# Fitting a minibinder to a Campylobacter DUF6033 protein

A strand edge offers backbone hydrogen bonds, while leucine-rich helices offer greasy surfaces bordered by polar and charged groups. How can one small protein satisfy both? That is the problem posed by this site on a DUF6033 family protein from Campylobacter, approached here with an 86-residue minibinder.

Target sequence, possibly a single domain: MSIKAMGNIGSEKLYVSENAYNFAKSQNFEKTGKNELLMDLSSKFSNLKIGIGTQPGGQGHGNVAISPRILQKMANDPAEREKYEALLYDLNELKPLTHDWFGGKIVASGTIINDDGSVSGWSIGQSGDAKEQKSATQKLLEELEKLQEKRRLEKQKEKNKDNLLDVKI

Starting binder: SLNKPLSMLEMMKLNKLIQPIAWGIIIEILGEEKAAKMLLSVLIKQKGDRIKIDFSLDPLEEPDPEWEKQIEEAKKEIEELVKKYQ

Backbone model:
């Protein structure tokens, strides 16, 4: 899977899929109005429920809250729009990974593009079958350990070599 | 803490894994009946090279003092869990 650097959110690079990168780079974004932009995003990313805000909210999955400040930046600046539309493209293509995986359920989830441009993820869950939860918990701890080891190795790799523009997200 | 910029996929995956693991803790401490009356909200935000994990564990009914004590006990154990991944 190929991953591309799409720009920065503060001091951090934003990494997206190659498809998201190519999508965003193929667009010829121009300045627009905030309301027109919101309508276009909602139409273009039909799997997402896009709204204005900075708080978790909404039912089901695919909820996206975009701060009014960031939405205005996207409307005014094609480079900012390019960056965040690549992110939204990936979110629109990415299915929730949790639907009855462990006997419990995530009843709602979403993403927030905050005032400072950073991205937050949220979920709201309810209990599942106790037997299924105990069995699944041990396996999930192993997956978390693998994810954390992958992050540690990627951090070490970046320290030992020049920055790679195509480092995955 | 191990610091790396968290991709969107990794953030969603971490959010996915925290929920069921935390529910295991909640059920162990509160029991099935009380756990079925709880909601767990998890918020993950990238802060520079770190991630911050916030959560809220809320009853769907007015809790009695024993239930409140159990909620606080569960929160403490979930705090220890999330520290490993921040």
């Amino acid at each position: 899977m190929s991953i591309k650097a799409m720009g920065n959110i503060g001091s951090e690079k934003l990494y997206v899929s190659e498809n998201a990168y190519n999508f965003a780079k193929s667009q010829n974004f121009e300045k627009t109005g905030k309301n027109e932009l919101l309508m276009d995003l909602s139409s273009k990313f039909s799997n997402l429920k896009i709204g204005i805000g900075t708080q978790p909210g909404g039912q089901g999955h695919g909820n996206v809250a975009i701060s009014p400040r960031i939405l205005q930046k996207m409307a005014n600046d094609p480079a900012e729009r390019e960056k965040y539309e690549a992110l939204l493209y990936d979110l629109n293509e990415l299915k929730p990974l949790t639907h009855d995986w462990f006997g419990g359920k995530i009843v709602a989830s979403g993403t927030i593009i905050n005032d400072d441009g950073s991205v937050s993820g949220w979920s709201i869950g309810q209990s599942g079958d106790a037997k299924e939860q105990k069995s699944a918990t041990q396996k999930l701890l192993e997956e978390l350990e693998k994810l954390q080891e992958k992050r540690r190795l990627e951090k070490q790799k970046e320290k030992n070599k020049d920055n790679l523009l195509d480092v995955k997200i | 803490s191990l610091n790396k910029p968290l991709s969107m996929l990794e953030m969603m995956k971490l959010n996915k894994l925290i929920q069921p693991i935390a529910w295991g803790i909640i059920i162990e401490i509160l029991g099935e009946e009380k756990a079925a009356k709880m909601l767990l909200s998890v918020l993950i935000k990238q802060k520079g090279d770190r991630i911050k994990i916030d959560f809220s564990l809320d009853p769907l009914e007015e809790p009695d003092p024993e239930w409140e004590k159990q909620i606080e006990e569960a929160k403490k154990e979930i705090e220890e869990l999330v520290k490993k991944y921040q």

Every structure and binding effect described here is a computational prediction, not a measurement. Substitutions are always in the binder, and each variant is compared with its parent, the best design up to that point.

## The binder's helices and pairing strand

What follows from I21->E + S41->A? I21 rests against target T137, L140 and L141, while S41 grazes target S123 and I124. The result is a large predicted loss, and the complex cannot be placed reliably. A charge beside leucines may be costly in this parent, but S41->A could also be responsible.

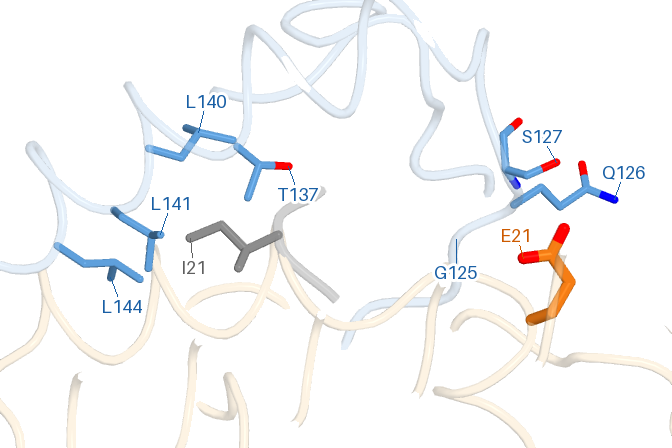
I21->E overlaid on the parent's pose near target T137, L140 and L141, with the old side chain gray, the new one orange and target residues blue. Each close-up shows one of several predicted models, with close polar atoms joined by dashes; the text follows the consensus of the predictions, so the two can differ.

How does M8->Y + E32->N compare? M8 contacts target L87 and V119, and E32 meets target A130. The ranking hardly moves. In a shifted pose, Y8 adds target L91 and hydrogen bonds to T111, S120 and G121, while N32 has no lasting partner. The cost of burying a polar group may offset the new bonds.

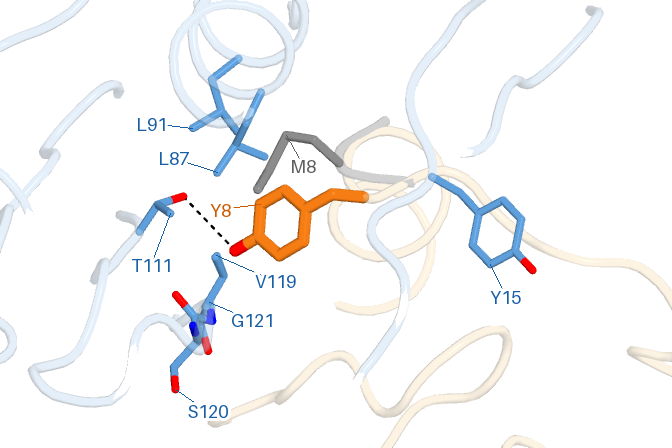
M8->Y near target L87, L91 and T111, with the parent overlaid on the new pose.

What does Q19->F + W23->S do? Q19 touches target I106 and hydrogen-bonds to S123; W23 lies along target G125, Q126 and S127. The variant ranks far worse. The binder moves, F19 touches the target strand without hydrogen bonding, and S23 retains only S127. Losing either the polar link or the broad ring could explain it.

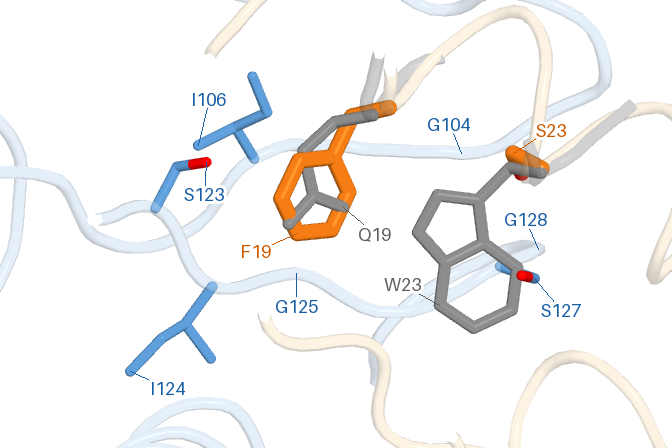
Q19->F + W23->S near target I106, S123 and S127, with the parent overlaid on the new pose.

Next, what of L40->V + Y85->T? L40 pairs through its backbone with target G125, and Y85 covers target L144 and Q148 while hydrogen-bonding to E145. This is predicted to be harmful. V40 preserves the pairing, but T85 reaches only L144. Tyrosine's lost reach is a plausible cause, though valine may contribute.

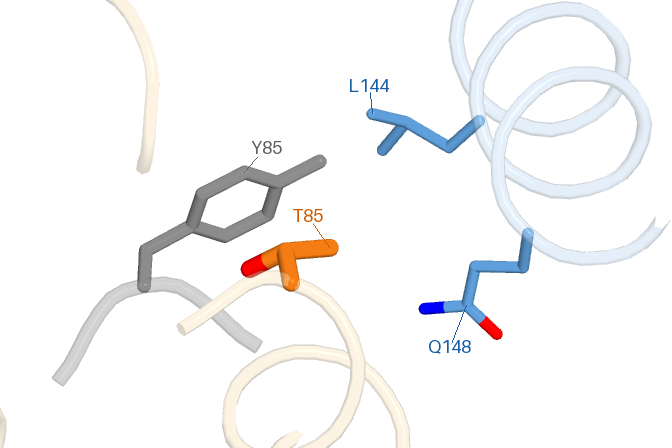
Y85->T near target L144 and Q148, with the parent overlaid on the new pose.

Does L17->S + A36->T matter? L17 sits against target L140, E143 and L144, and A36 brushes target S127. The pair is predicted to be harmless. S17 loses its hold and T36 remains marginal, but the binder resettles, bringing its S7 against target I3 and V16, which may compensate.

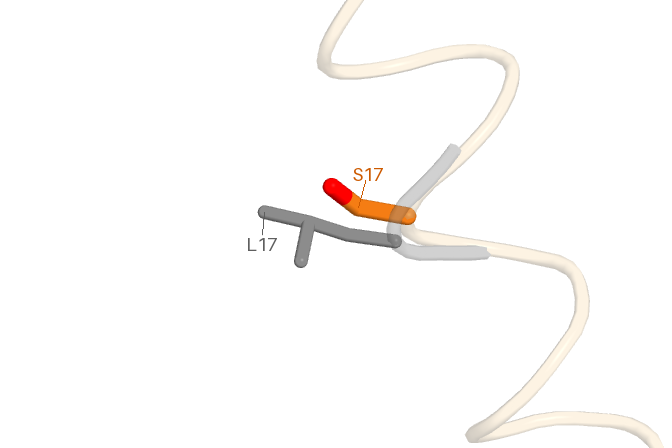
L17->S, with the parent overlaid on the new pose and no target residue near enough to draw.

## Along the first helix and its flanks

What happens with P20->A + I27->Q? P20 contacts target F102 and L140, and I27 contacts target A130 and Q133. The predicted gain is large, and this variant becomes the parent. A20 touches the target only lightly, while Q27 hydrogen-bonds to target S127 and the G128 backbone. Removing proline may regularize the helix, and an amide suits a polar loop, but their contributions cannot be separated.

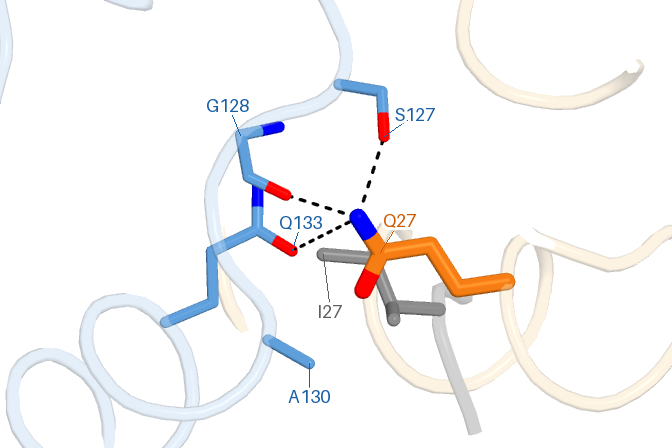
I27->Q among target S127, G128, A130 and Q133.

Where does M12->Y + K45->S lead? M12 leans on target L94 and L97; K45 skims target V119 and S120. The variant ranks level with its parent. Y12 moves to target T98 and S45 hydrogen-bonds to S120, apparently an even exchange.

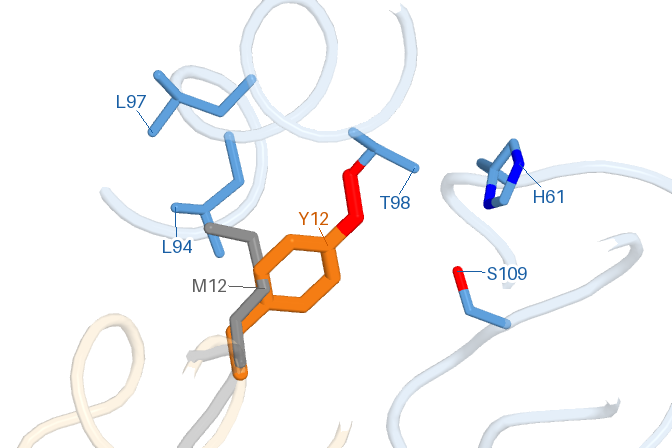
M12->Y near target L94, L97 and T98.

How does L6->D + Q19->T fare? L6 is loosely associated with target Q148 and R151, and Q19 hydrogen-bonds to target S123. A large predicted loss follows. D6 lies near target I3 and Y15, T19 no longer bonds to S123, and binder P5 loses its contacts. Threonine may be too short, though the disturbed N-terminal loop is another candidate.

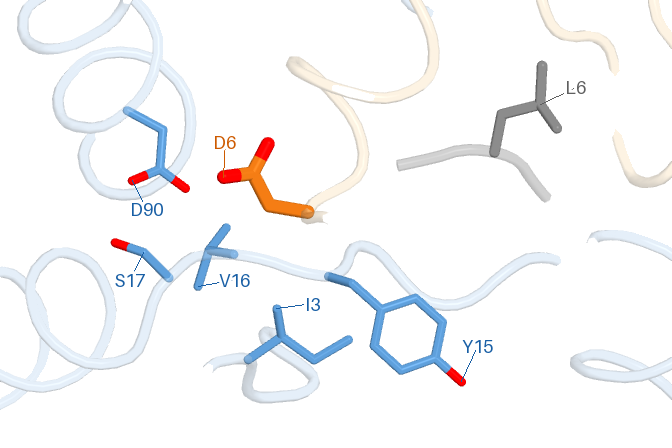
L6->D near target I3 and Y15, with the parent overlaid on the new pose.

What about L2->N + L17->W? L2 touches target Q148, and L17 now touches target L141. No clear change is predicted. N2 makes only glancing contacts, while W17 spreads over target W101, E143 and L144. With serine also tolerated earlier, size seems to matter little at position 17.

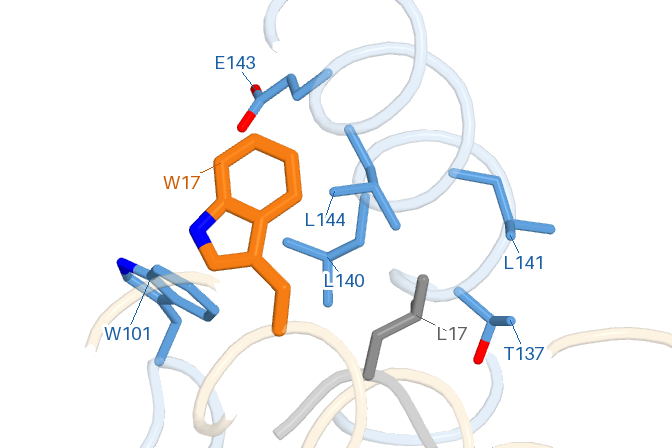
L17->W near target W101, E143 and L144.

What comes of A20->F + G24->H? A20 lies loosely among target W101, Q133, T137 and L140, and G24 grazes target Q133. The ranking stays about the same. F20 settles against target A136 and L140, while H24 remains peripheral. There seems to be room here, but little reward for filling it.

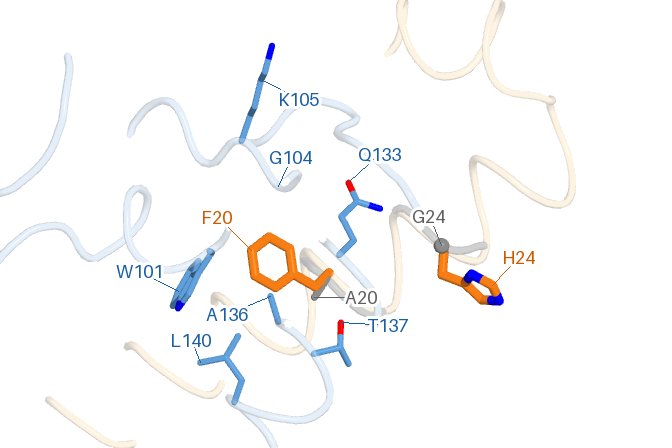
A20->F + G24->H near target Q133, A136 and L140.

## The loops and the helix face between them

How does P5->Q + W23->T rank? P5 rests on target Y15 and makes a backbone hydrogen bond to R151; W23 spans target G125 to S127. It ranks worse. In an altered pose, Q5 keeps the R151 bond but turns toward target E12 and K13, and T23 contacts only S127. As with serine, a small residue at 23 covers less surface, although losing proline's rigidity could also matter.

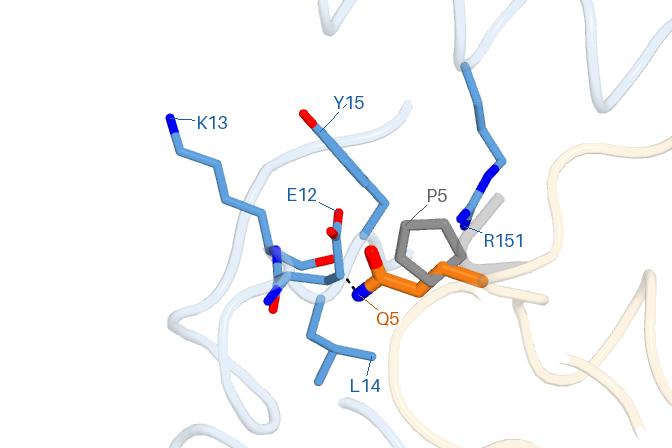
P5->Q near target E12, K13, Y15 and R151.

What is the effect of K16->W + G48->H? K16 lies against target W101, I106 and L140, and loop residue G48 skirts target E12. The pair is predicted to be very harmful, leaving no dependable model of the complex. Tryptophan may crowd a space suited to a flexible chain, or the loop may need glycine.

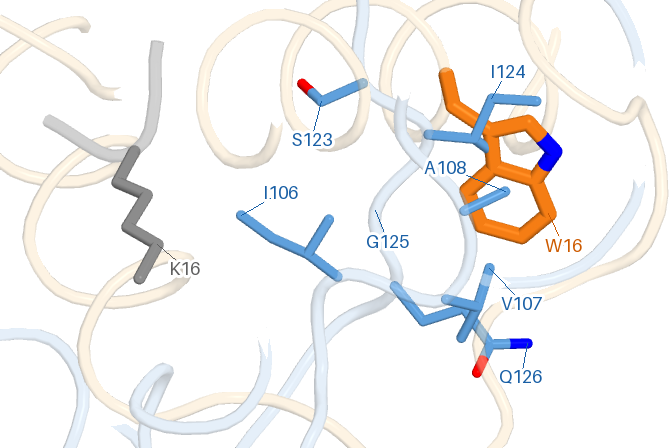
K16->W overlaid on the parent's pose near target I106, S123 and I124.

Does S1->E + M8->S change anything? S1 has no regular partner, while M8 nestles among target L87, L91 and V119. The prediction is essentially unchanged. E1 brushes target Q148 and S8 keeps only faint contacts. Given the similar result with tyrosine, this hydrophobic patch seems undemanding.

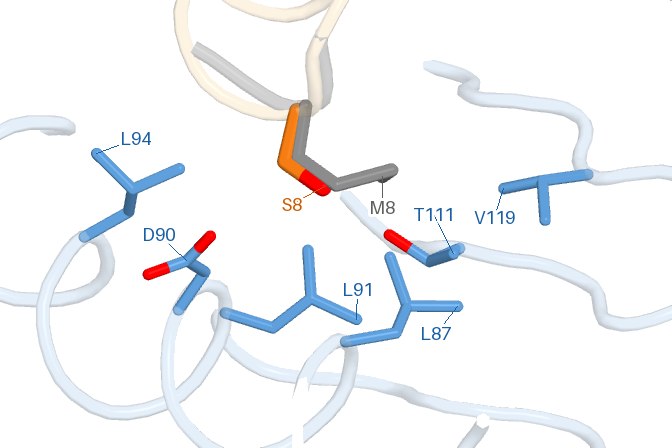
M8->S near target L87, L91 and V119.

What results from Q19->D + V42->I? The side chain of Q19 and the backbone of V42 both hydrogen-bond to target S123. The variant ranks far worse and has no trustworthy docked arrangement. Aspartate is shorter and charged, so it may fail to replace the amide; isoleucine's extra bulk cannot be excluded.

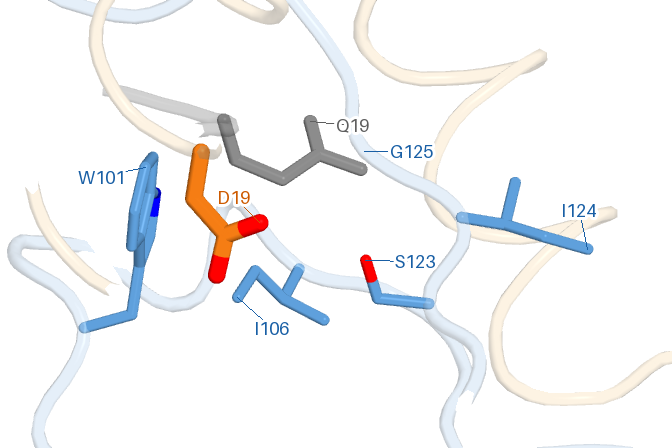
Q19->D overlaid on the parent's pose near target W101, I106 and S123.

And A20->E + L43->K? A20 sits lightly beside target T137 and its neighbors, and L43 skims target S120 to W122. These are predicted to be harmless. E20 meets target A136 and T137, and K43 lies along S120 and W122. Both sites are probably open enough to keep a charge hydrated.

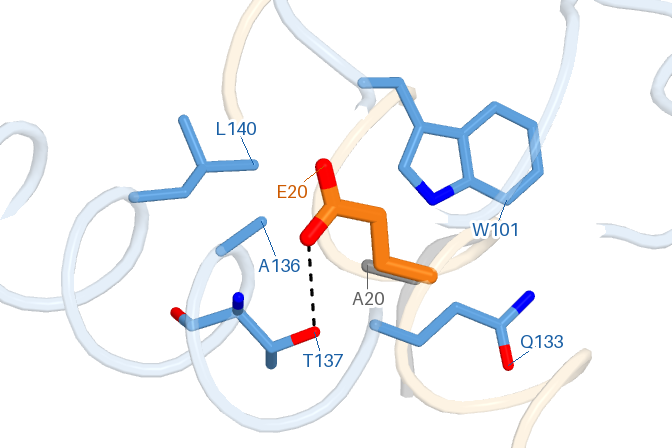
A20->E near target A136, T137 and L140.

How does N3->L + L39->M turn out? N3 hovers near target R151, R152 and K155, while L39 contacts target I124 and Q126. Neither a gain nor a loss is predicted. L3 makes backbone hydrogen bonds to target Q148 and R151, and M39 trades Q126 for P56. Extra bonds at a flexible terminus may bring little net benefit.

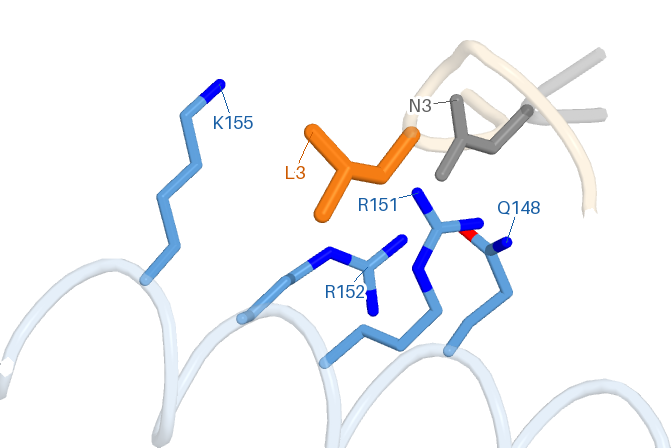
N3->L near target Q148, R151 and R152.

What does P5->H + D49->K bring? P5 engages target Y15 and R151, and D49 is at the fringe of target E12. The predicted loss is large. The binder repositions, H5 loses touch with the target, and binder E10 loses its salt bridge to target R151. K49 remains marginal. Together with the glutamine variant, this suggests that proline helps organize the N-terminal loop.

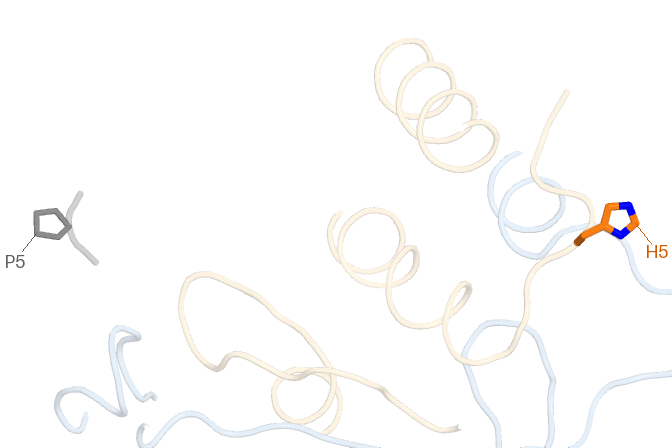
P5->H, with the parent overlaid on the new pose and no target residue near enough to draw.

Where does S7->T + I21->E stand? S7 brushes target Y15 and R151, and in this parent I21 has no persistent target contact. The pair is predicted to be helpful and is carried forward. T7 contacts target I3, perhaps aided by its methyl group, and E21 meets target T137. I21->E earlier accompanied a large predicted loss, but with a different partner substitution and a parent whose I21 contacted target leucines. Context probably matters, and neither substitution can take sole credit.

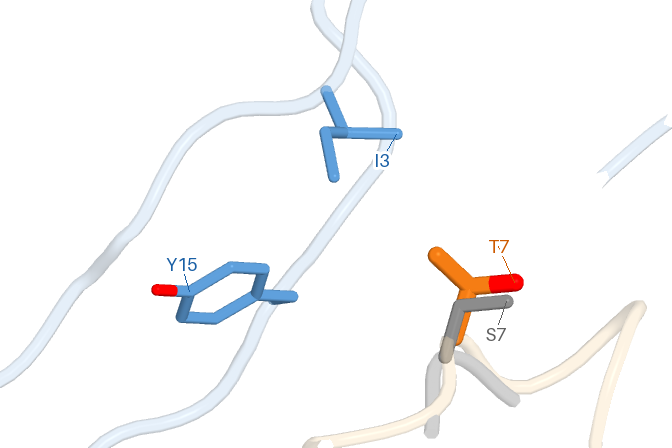
S7->T near target I3 and Y15.

## The whole interface

The best design carries S7->T + P20->A + I21->E + I27->Q. It ranks far better than the start, with a confidently predicted interface.

Final binder: SLNKPLTMLEMMKLNKLIQAEAWGIIQEILGEEKAAKMLLSVLIKQKGDRIKIDFSLDPLEEPDPEWEKQIEEAKKEIEELVKKYQ

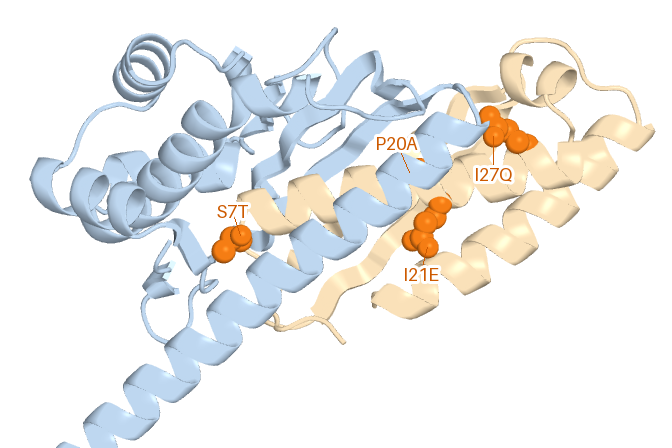
The final complex, with the target pale blue, the binder pale orange and side chains that differ from the start as orange spheres.

The predictions favor a binder strand whose positions 40, 42, 44 and 46 pair by backbone with target G125, S123, G121 and V119. Beside it, the helix supplies amides: N15 and Q19 for target S123, and Q27 for the S127–G128 loop. They also favor a broad aromatic at 23, a flexible lysine at 16, proline at 5 and tyrosine at 85. Binder E10 and K13 complement target R151 and E143, though neither is varied.

Positions 8, 12 and 17 face hydrophobic patches yet tolerate quite different side chains, and position 20 accepts alanine, phenylalanine or glutamate. The predictions argue against restoring proline at 20 together with isoleucine at 27, replacing Q19 or P5, shrinking W23 or Y85, and putting tryptophan at 16. Since all substitutions come in pairs, each of these preferences remains an inference.